# Mutating an antibody Fv against a DUF4156 domain protein

The target was a DUF4156 domain-containing protein from unclassified Betaproteobacteria.

Target sequence (residues named without a prefix): MYKVIPAVCLLLLSACAEPARTADSVRITFRSPGEFCEGTGRSIAIERYNMKSKGGALKEALERNNGVPVIDAITRAVYGSESKSETQAAAVGTKACLNYFRGR

Starting Fv (H: for heavy, L: for light, each chain numbered sequentially): VH: EVQLVESGGGLVQPGGSLRLSCAASGFTISDSPMHWVRQAPGKGLEWVARIDTSEGDTRYADSVKGRFTISADTSKNTAYLQMNSLRAEDTAVYYCARDAQLDDDTDEWKSYWGQGTLVTVSS VL: DIQMTQSPSSLSASVGDRVTITCRASQDLGPYGKLLLAWYQQKPGKAPKLLIYWASLLASGVPSRFSGSGSGTDFTLTISSLQPEDFATYYCQQEFYYRWTFGQGTKVEIK

In silico complex, binder last:
């Protein structure tokens, strides 16, 4: 979990930098599938929506997921939706995440 | 209640063929990927194959690729493993299993495995 | 493909001992790798039983003496106070790229 290097974005949208530390400065908390989907899963959905909005191909997005099936499920749902905002994409991706863990 | 029941095991000669069945109840096999896992006598677990009927996706271990085919019949809620060109090293108990998942009724993370069916490949 | 190597292959311990089993992935599993790492217990003649999912979370009905930890390449199953019913073989398992890969197993024998 603690090996993600997302930048800490305070007030500078164009320059998201991690604290002056390495990849382990950000930790992913795993208390339940629901918590994951509503937090990290939701954030991933937004990122994939933004990739799609910039013309990114589904295949390229799936390759970035490094073989993690739930993230593929989120990605496919976002790319296959007609979402017109980050909020709509987040809802689509969170639902796909929960459905993945519940066998839907 | 989720249940998986394997059948079709038995004695077969090298080079022969056999088809295993995994009858599922308590869930719909199109909702969850299904797996075959085998265990040779006195040995560890070896994953064999995966099918995801909703995505039309199959995956195989290198040791069986080209010889084994996983499939499913959703109308019968049953997964299958067709085993061709059998070898002595394919002798094992074969389990079917479903991906571990969050149970909607209990909010508990659960894994479901059958009790296995024995395949013996011997002359 | 990712290989999982367990150590030790077997161990013998007394009731009440702390037991540690390690599982090493052949490559770094990344920030989401914990989601795909599980531990199973198998007793003779029985199907495997899930103990730990997501590297550290207890499955339903599993006693709190079991715990899991780790990230990257190194993962650990710990039994804090070994009980007679813990005689079994333990397997780690990963699910990257839609494949399951099991470690070779660790047989735990109680003295």
């Amino acid at each position: 979990m603690y090996k993600v290097i997302p930048a800490v974005c305070l007030l500078l949208l164009s320059a998201c930098a991690e604290p002056a530390r390495t990849a382990d400065s950000v930790r992913i908390t795993f208390r339940s599938p629901g918590e994951f989907c509503e937090g990290t899963g939701r954030s991933i959905a937004i990122e994939r929506y933004n990739m799609k909005s910039k013309g990114g191909a589904l295949k390229e997005a799936l390759e970035r997921n490094n073989g993690v099936p739930v993230i593929d499920a989120i990605t496919r749902a976002v790319y296959g939706s007609e979402s017109k905002s980050e909020t709509q994409a987040a809802a689509v991706g969170t639902k796909a995440c929960l459905n993945y863990f519940r066998g839907r | 209640e989720v249940q998986l029941v394997e059948s079709g095991g038995g004695l077969v000669q090298p080079g022969g063929s056999l088809r295993l069945s995994c009858a599922a109840s308590g869930f719909t096999i199109s909702d969850s990927p299904m797996h075959w896992v085998r265990q040779a006598p006195g040995k560890g677990l070896e994953w064999v194959a995966r099918i995801d009927t909703s995505e039309g996706d199959t995956r195989y271990a290198d040791s069986v690729k080209g010889r084994f085919t996983i499939s499913a019949d959703t109308s019968k809620n049953t997964a299958y493993l067709q085993m061709n060109s059998l070898r002595a090293e394919d002798t094992a108990v074969y389990y079917c299993a479903r991906d571990a998942q969050l149970d909607d009724d209990t909010d508990e993370w659960k894994s479901y495995w059958g009790q296995g069916t024995l395949v013996t490949v011997s002359s | 493909d990712i290989q999982m190597t367990q150590s030790p292959s077997s161990l013998s311990a007394s009731v009440g001992d702390r037991v540690t089993i390690t599982c090493r992935a052949s490559q770094d599993l990344g920030p989401y790798g914990k989601l795909l790492l599980a531990w199973y217990q198998q007793k003779p003649g029985k199907a495997p039983k899930l103990l730990i999912y997501w590297a550290s979370l207890l499955a339903s009905g599993v006693p709190s003496r079991f715990s899991g930890s780790g990230s990257g390449t190194d993962f650990t199953l710990t039994i804090s106070s070994l009980q007679p019913e813990d005689f079994a073989t333990y397997y780690c398992q990963q699910e990257f790229y839609y494949r399951w890969t099991f470690g070779q197993g660790t047989k735990v024998e109680i003295k």

None of these antibodies was made or assayed, so every structure and binding effect described here is a prediction.

Round 1. L:Leu36Glu ranked lower than the starting design, which remained the template. In CDR-L1, the leucine had rested against the target's Val68 and Pro69. Glutamate kept Pro69 and formed a hydrogen bond to Tyr100, but let go of Val68. The new bond probably did not repay the cost of putting a charge beside nonpolar side chains.

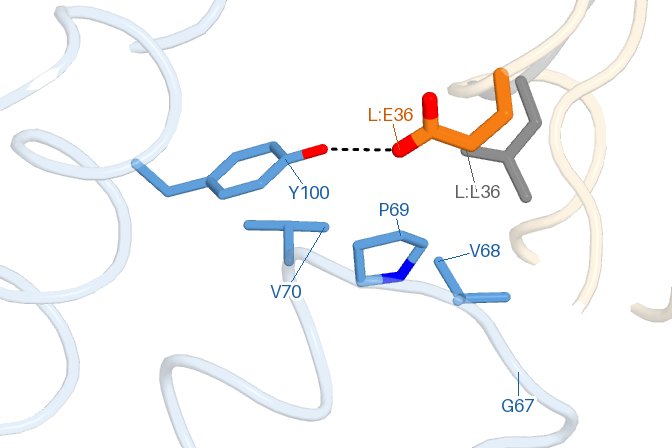
L:Leu36Glu near Val68, Pro69 and Tyr100, with the old side chain in gray, the new one in orange and target residues in blue. Only one of the repeated predictions is pictured each time, with dashes for its possible hydrogen bonds; the description keeps to bonds found in a majority of the models.

Round 2. L:Leu35Pro was predicted to diminish binding and was discarded. This CDR-L1 leucine had lain against the target's Phe36, which proline only grazed. The binding pose moved, separating L:Leu36 from Val68 and loosening the fit of L:Tyr98 against Asp72. Proline's short reach and constrained backbone may both have contributed.

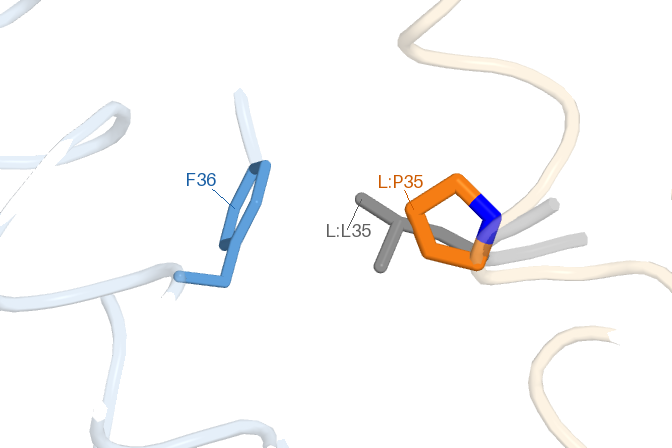
L:Leu35Pro beside target Phe36, with the old binder laid onto the new pose.

Round 3. L:Lys34Arg ranked about level with the template and was not adopted. The CDR-L1 lysine had leaned on the target's Phe30, whereas arginine made a hydrogen bond to the backbone of Ile28. With the positive charge preserved, one contact seems to have been traded for another of similar worth.

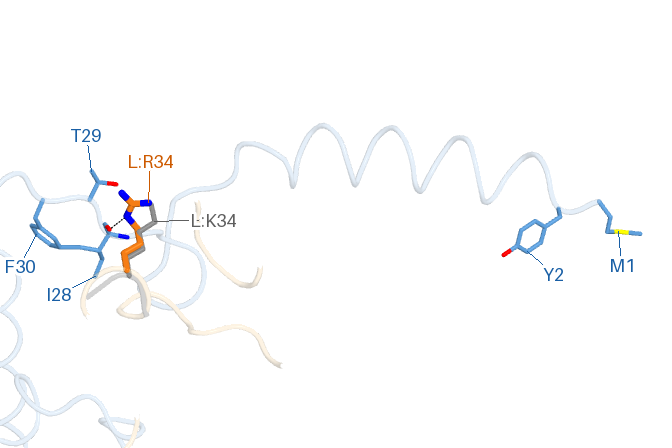
L:Lys34Arg with target Ile28, Thr29 and Phe30.

Round 4. H:Gln101Val was predicted to boost binding, and the mutant became the template. This CDR-H3 position switched its contact from the target's Phe101 to Arg102. Nearby, H:Asp103 gained a backbone hydrogen bond to Arg102, while L:Tyr32 lost touch with Ile44. The compact, branched valine may have favored a loop shape better suited to the arginine.

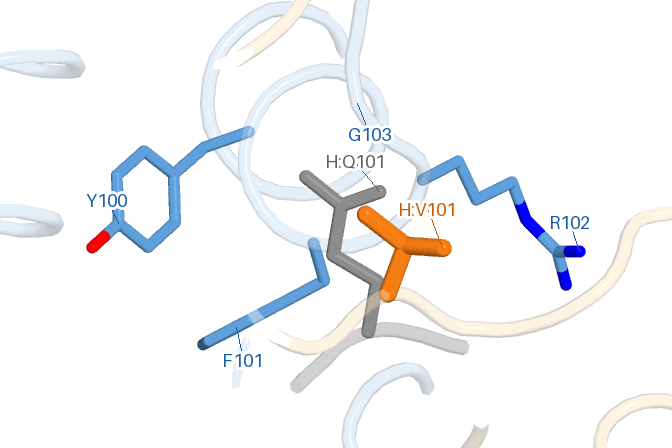
H:Gln101Val with target Tyr100, Phe101, Arg102 and Gly103.

Round 5. H:Arg98Ala ranked far lower, so the arginine stayed. It had only brushed the target's Gly103, and alanine made no lasting contact, so direct contacts did not explain the drop. Elsewhere, H:Val101 and H:Asp103 lost their hold on Arg102, and L:Tyr32 exchanged Phe36 for Ile44. The target's Arg104 gained a salt bridge with H:Asp52 but also came close to the like-charged H:Arg50. One reading is that H:Arg98 supported the shape of CDR-H3.

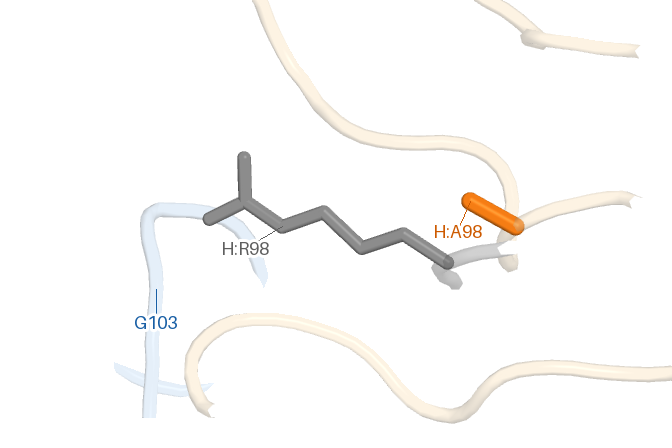
H:Arg98Ala beside target Gly103.

Round 6. L:Lys34Ile was expected neither to help nor to hurt, and the template was unchanged. In this template the lysine had no consistent partner on the target. Isoleucine reached Phe36, the pose shifted, and L:Tyr32 regained Ile44. Together with the arginine result, this suggested a tolerant position where extra nonpolar contact bought little.

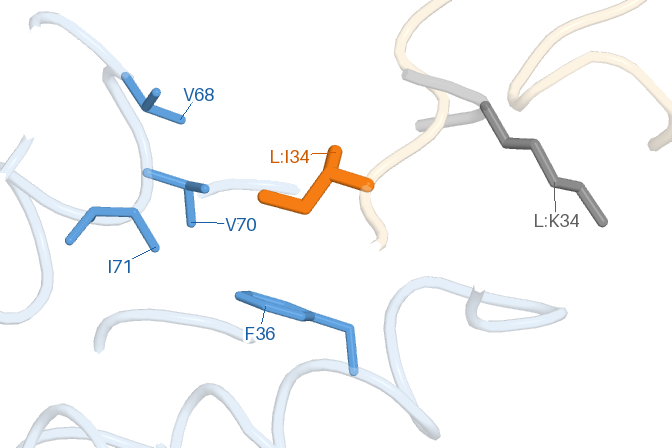
L:Lys34Ile with target Phe36, Val68, Val70 and Ile71, the old binder overlaid on the new pose.

Round 7. L:Tyr32Phe came out roughly equal by the score and was not kept. The CDR-L1 tyrosine had nestled among the target's Phe36, Thr40, Val68 and Ile71. Phenylalanine preserved those contacts and added Phe30. On this largely hydrophobic patch, the ring apparently did the work and the hydroxyl was dispensable.

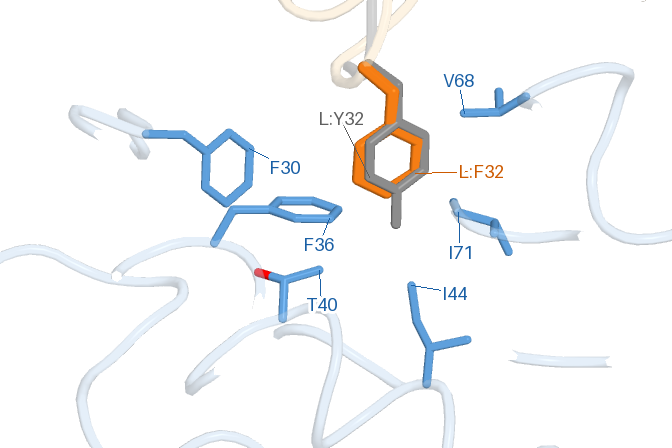
L:Tyr32Phe with target Phe30, Phe36, Thr40, Val68 and Ile71, the old binder overlaid on the new pose.

Round 8. L:Tyr97Trp left predicted binding essentially unchanged, and tyrosine was retained. Both CDR-L3 residues lay along the target's Asn66 and Gly67 and formed a main-chain hydrogen bond with Gly67. Tryptophan lacked the tyrosine's additional bond to the Asn66 backbone, which suggested that this bond was not essential.

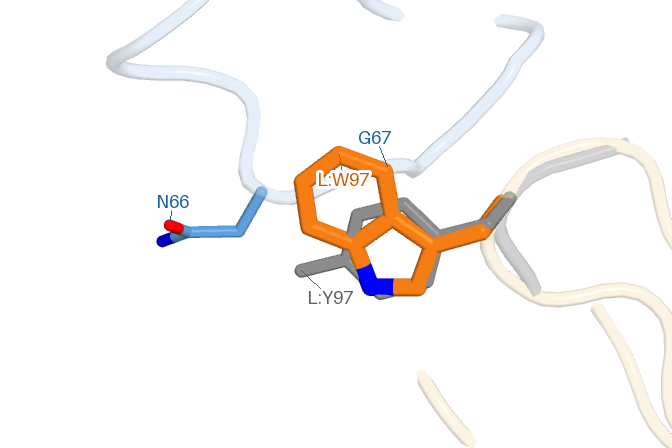
L:Tyr97Trp alongside target Asn66 and Gly67.

Round 9. L:Leu57Phe was inferior by the score and was dropped. Leucine in CDR-L2 had touched the target's Arg31, and phenylalanine touched both Arg31 and Phe30. The contacts offered no explanation for the decline, although the larger, stiffer ring may have been harder to accommodate.

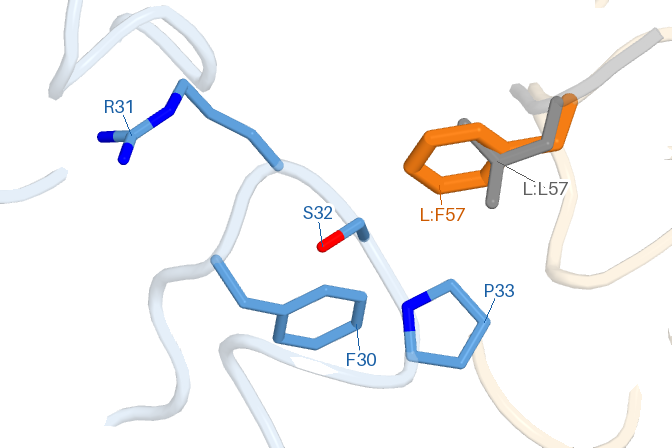
L:Leu57Phe with target Phe30, Arg31, Ser32 and Pro33.

Round 10. H:Ser32Tyr was expected to hurt binding, so serine remained. The small CDR-H1 residue had hardly reached the target's Gly103, while tyrosine settled against it. Glycine offers a ring little surface to bury, perhaps too little to offset the cost of fitting in so much bulk.

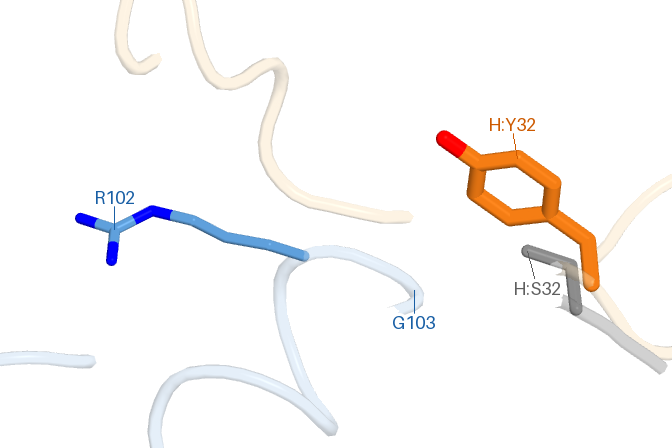
H:Ser32Tyr near target Arg102 and Gly103.

Round 11. H:Trp109Lys was predicted to diminish binding sharply and was rejected. The CDR-H3 tryptophan had covered the target's Pro33 and Phe101, but lysine made only glancing contact with Phe101. Arg102 also lost its backbone hydrogen bond from H:Asp103 and its salt bridges with H:Asp104 and H:Asp107. The broad indole ring probably both buried nonpolar surface and positioned the acidic part of the loop.

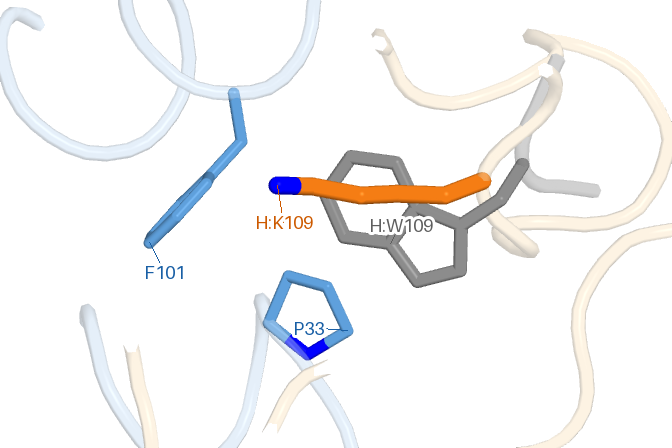
H:Trp109Lys with target Pro33 and Phe101.

Round 12. H:Asp104Lys ranked below the template and was set aside. Aspartate had formed a salt bridge with the target's Arg102, which lysine scarcely touched. The contacts from H:Val101 and H:Asp103 to that arginine disappeared too. Reversing the charge likely turned attraction into repulsion and loosened this stretch of CDR-H3.

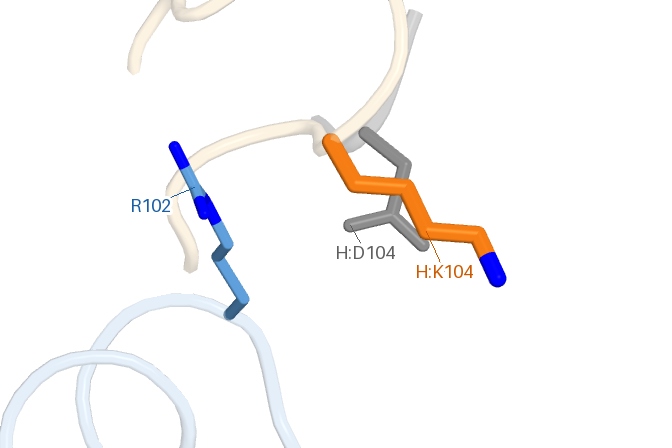
H:Asp104Lys beside target Arg102.

Round 13. L:Leu35Trp was far inferior by the score, and leucine stayed. Tryptophan kept the leucine's contacts with the target's Phe30 and Phe36 and extended to Ile28 and Ile71. However, L:Tyr32 lost Phe36, L:Trp54 lost Ser32, and H:Asp103 lost its bond to Arg102. The big ring seems to have made its contacts at the expense of other residues. Since proline had also ranked lower, this site appeared to suit a side chain of about leucine's size.

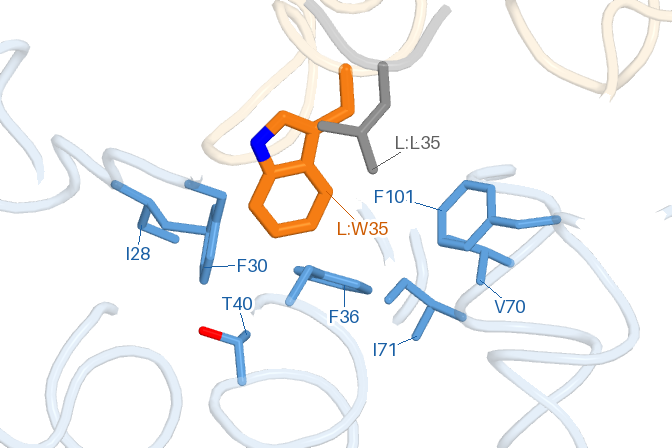
L:Leu35Trp among target Ile28, Phe30, Phe36 and Ile71.

Round 14. H:Asp107His was expected to hurt and was not carried forward. The CDR-H3 aspartate had made a salt bridge with the target's Arg102, whereas histidine found no stable partner. H:Leu102 and H:Asp103 also lost contacts with Arg102. Closer fits of H:Asp104 to Arg102, L:Tyr32 to Ile44 and L:Lys34 to Phe30 apparently could not make up for these losses.

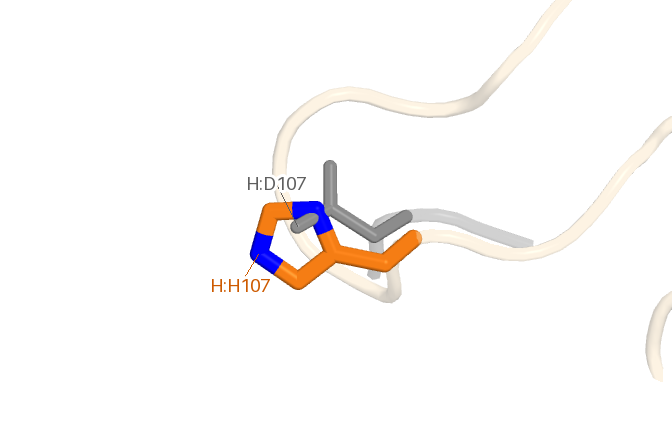
H:Asp107His with the old binder laid onto the new pose and no target residue near enough to draw.

Round 15. H:Asp99Trp ranked lower, leaving the template as it was. The CDR-H3 aspartate had only skimmed the target's Tyr100, and tryptophan pressed against it. H:Arg98 gained a hydrogen bond to the Gly103 backbone and L:Glu95 reached Pro69, but L:Phe96 lost Val68. These changes did not clearly account for the result, though the added bulk may have disturbed the neighboring loops.

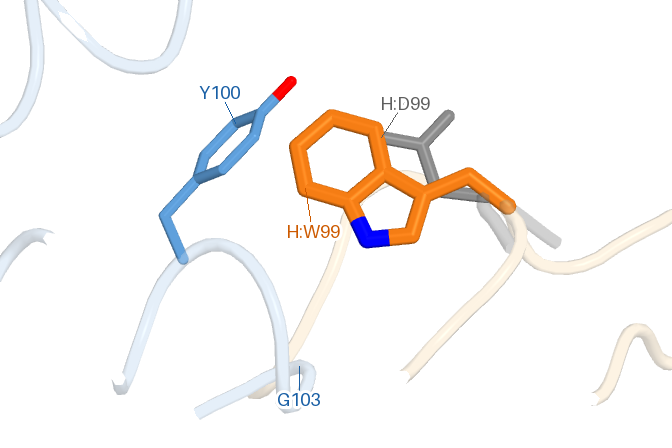
H:Asp99Trp with target Tyr100 and Gly103.

Round 16. L:Phe96Leu was superior by the score and joined H:Gln101Val in the template. Phenylalanine in CDR-L3 had contacted the target's Val68, while leucine met both Gly67 and Val68. Meanwhile, L:Leu36 lost Pro69 and L:Tyr97 lost its hydrogen bond to the Asn66 backbone. A smaller, still hydrophobic side chain may have fitted this target loop more comfortably.

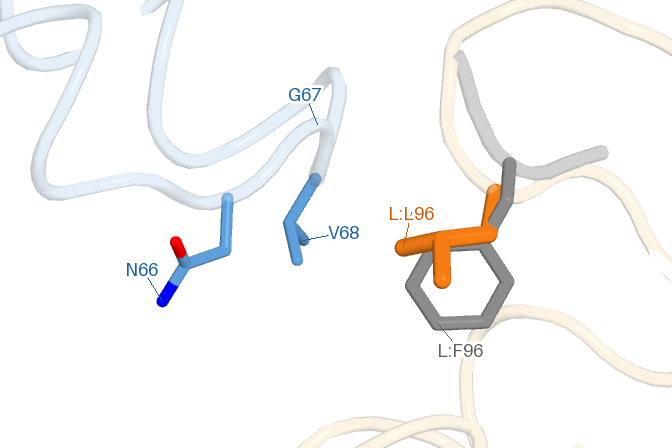
L:Phe96Leu with target Asn66, Gly67 and Val68.

Round 17. L:Tyr97His ranked about the same as the new template and was not adopted. Histidine preserved the contacts with the target's Asn66 and Gly67, including the main-chain hydrogen bond. Elsewhere, L:Leu57 regained Arg31 and L:Leu96 lost Gly67. Tyrosine, tryptophan and histidine probably behaved alike because each supplied a flat ring and the same backbone bond.

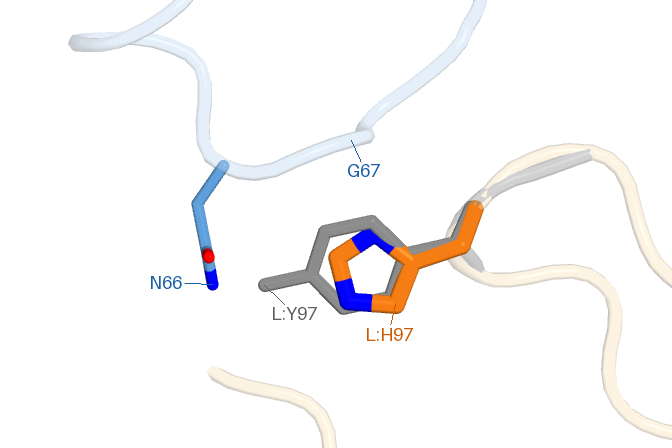
L:Tyr97His alongside target Asn66 and Gly67.

Round 18. H:Leu102Phe was predicted to boost binding and was kept. Like leucine, the CDR-H3 phenylalanine sat against the target's Pro33 and made a main-chain hydrogen bond with Phe101, but it no longer touched Arg102. H:Arg98 gained a bond to the Gly103 backbone, H:Asp104 fitted closer to Arg102, and L:Leu57 met Arg31. In exchange, H:Asp103 and H:Asp107 lost their bonds to Arg102, and L:Tyr32 lost Val68. Aromatic rings pair well with proline, which may explain the gain, though the surrounding rearrangement could also have contributed.

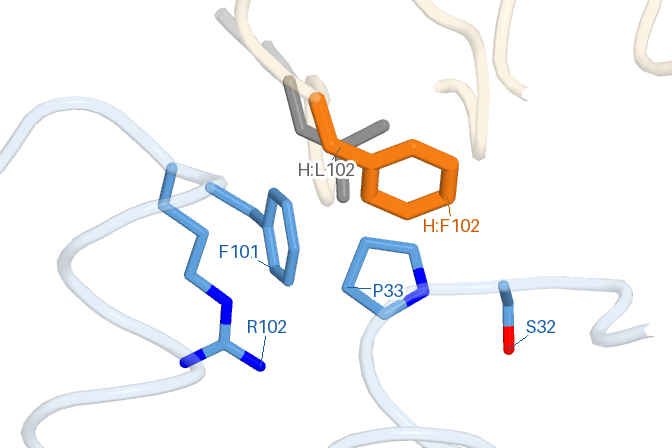
H:Leu102Phe with target Ser32, Pro33, Phe101 and Arg102.

The best design overall was H:Gln101Val + H:Leu102Phe + L:Phe96Leu. It ranked far higher than the starting Fv, and its interface was predicted with confidence.

Final sequence: VH: EVQLVESGGGLVQPGGSLRLSCAASGFTISDSPMHWVRQAPGKGLEWVARIDTSEGDTRYADSVKGRFTISADTSKNTAYLQMNSLRAEDTAVYYCARDAVFDDDTDEWKSYWGQGTLVTVSS VL: DIQMTQSPSSLSASVGDRVTITCRASQDLGPYGKLLLAWYQQKPGKAPKLLIYWASLLASGVPSRFSGSGSGTDFTLTISSLQPEDFATYYCQQELYYRWTFGQGTKVEIK

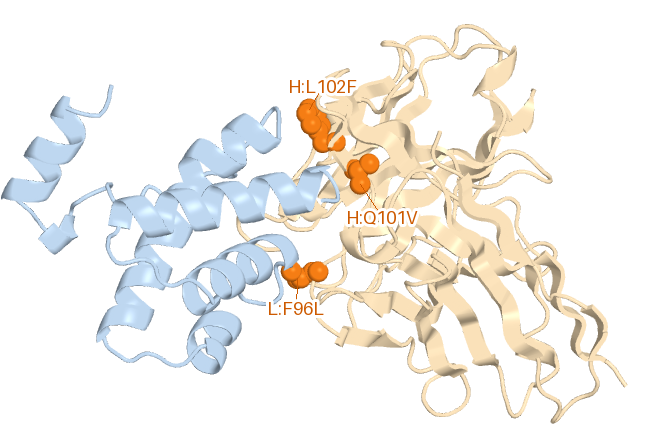
The whole final complex, with the target in pale blue, the binder in pale orange and the side chains that differ from the start as orange spheres.

Against this target, the predictions favored well-fitted hydrophobic side chains over Phe30, Pro33, Phe36 and Phe101. In the final model, the rings of H:Trp109, H:Phe102 and L:Tyr32 covered this surface, together with L:Leu35 and the never-mutated L:Trp54. Near Val68, leucine was preferred to glutamate at L:36 and to phenylalanine at L:96. L:Tyr97 supplied a backbone bond to Gly67 and tolerated both other rings tried, while L:Tyr98, also never mutated, contacted Pro69 and hydrogen-bonded to Asp72.

The predictions also favored acidic residues in CDR-H3 facing the target's Arg102. H:Asp104 ended up in salt bridges with both Arg102 and Arg104. Aspartate outranked histidine at H:107, although its salt bridge was absent from the final model, and H:Arg98 was worth keeping despite its modest direct contact.

The changes to avoid were charges in place of L:Leu36 or H:Trp109, a charge reversal at H:104, alanine at H:98, and proline or tryptophan at L:35. Large aromatics at L:57, H:32 and H:99 also ranked lower even though they touched more of the target, which suggests that a side chain's fit mattered more than its reach.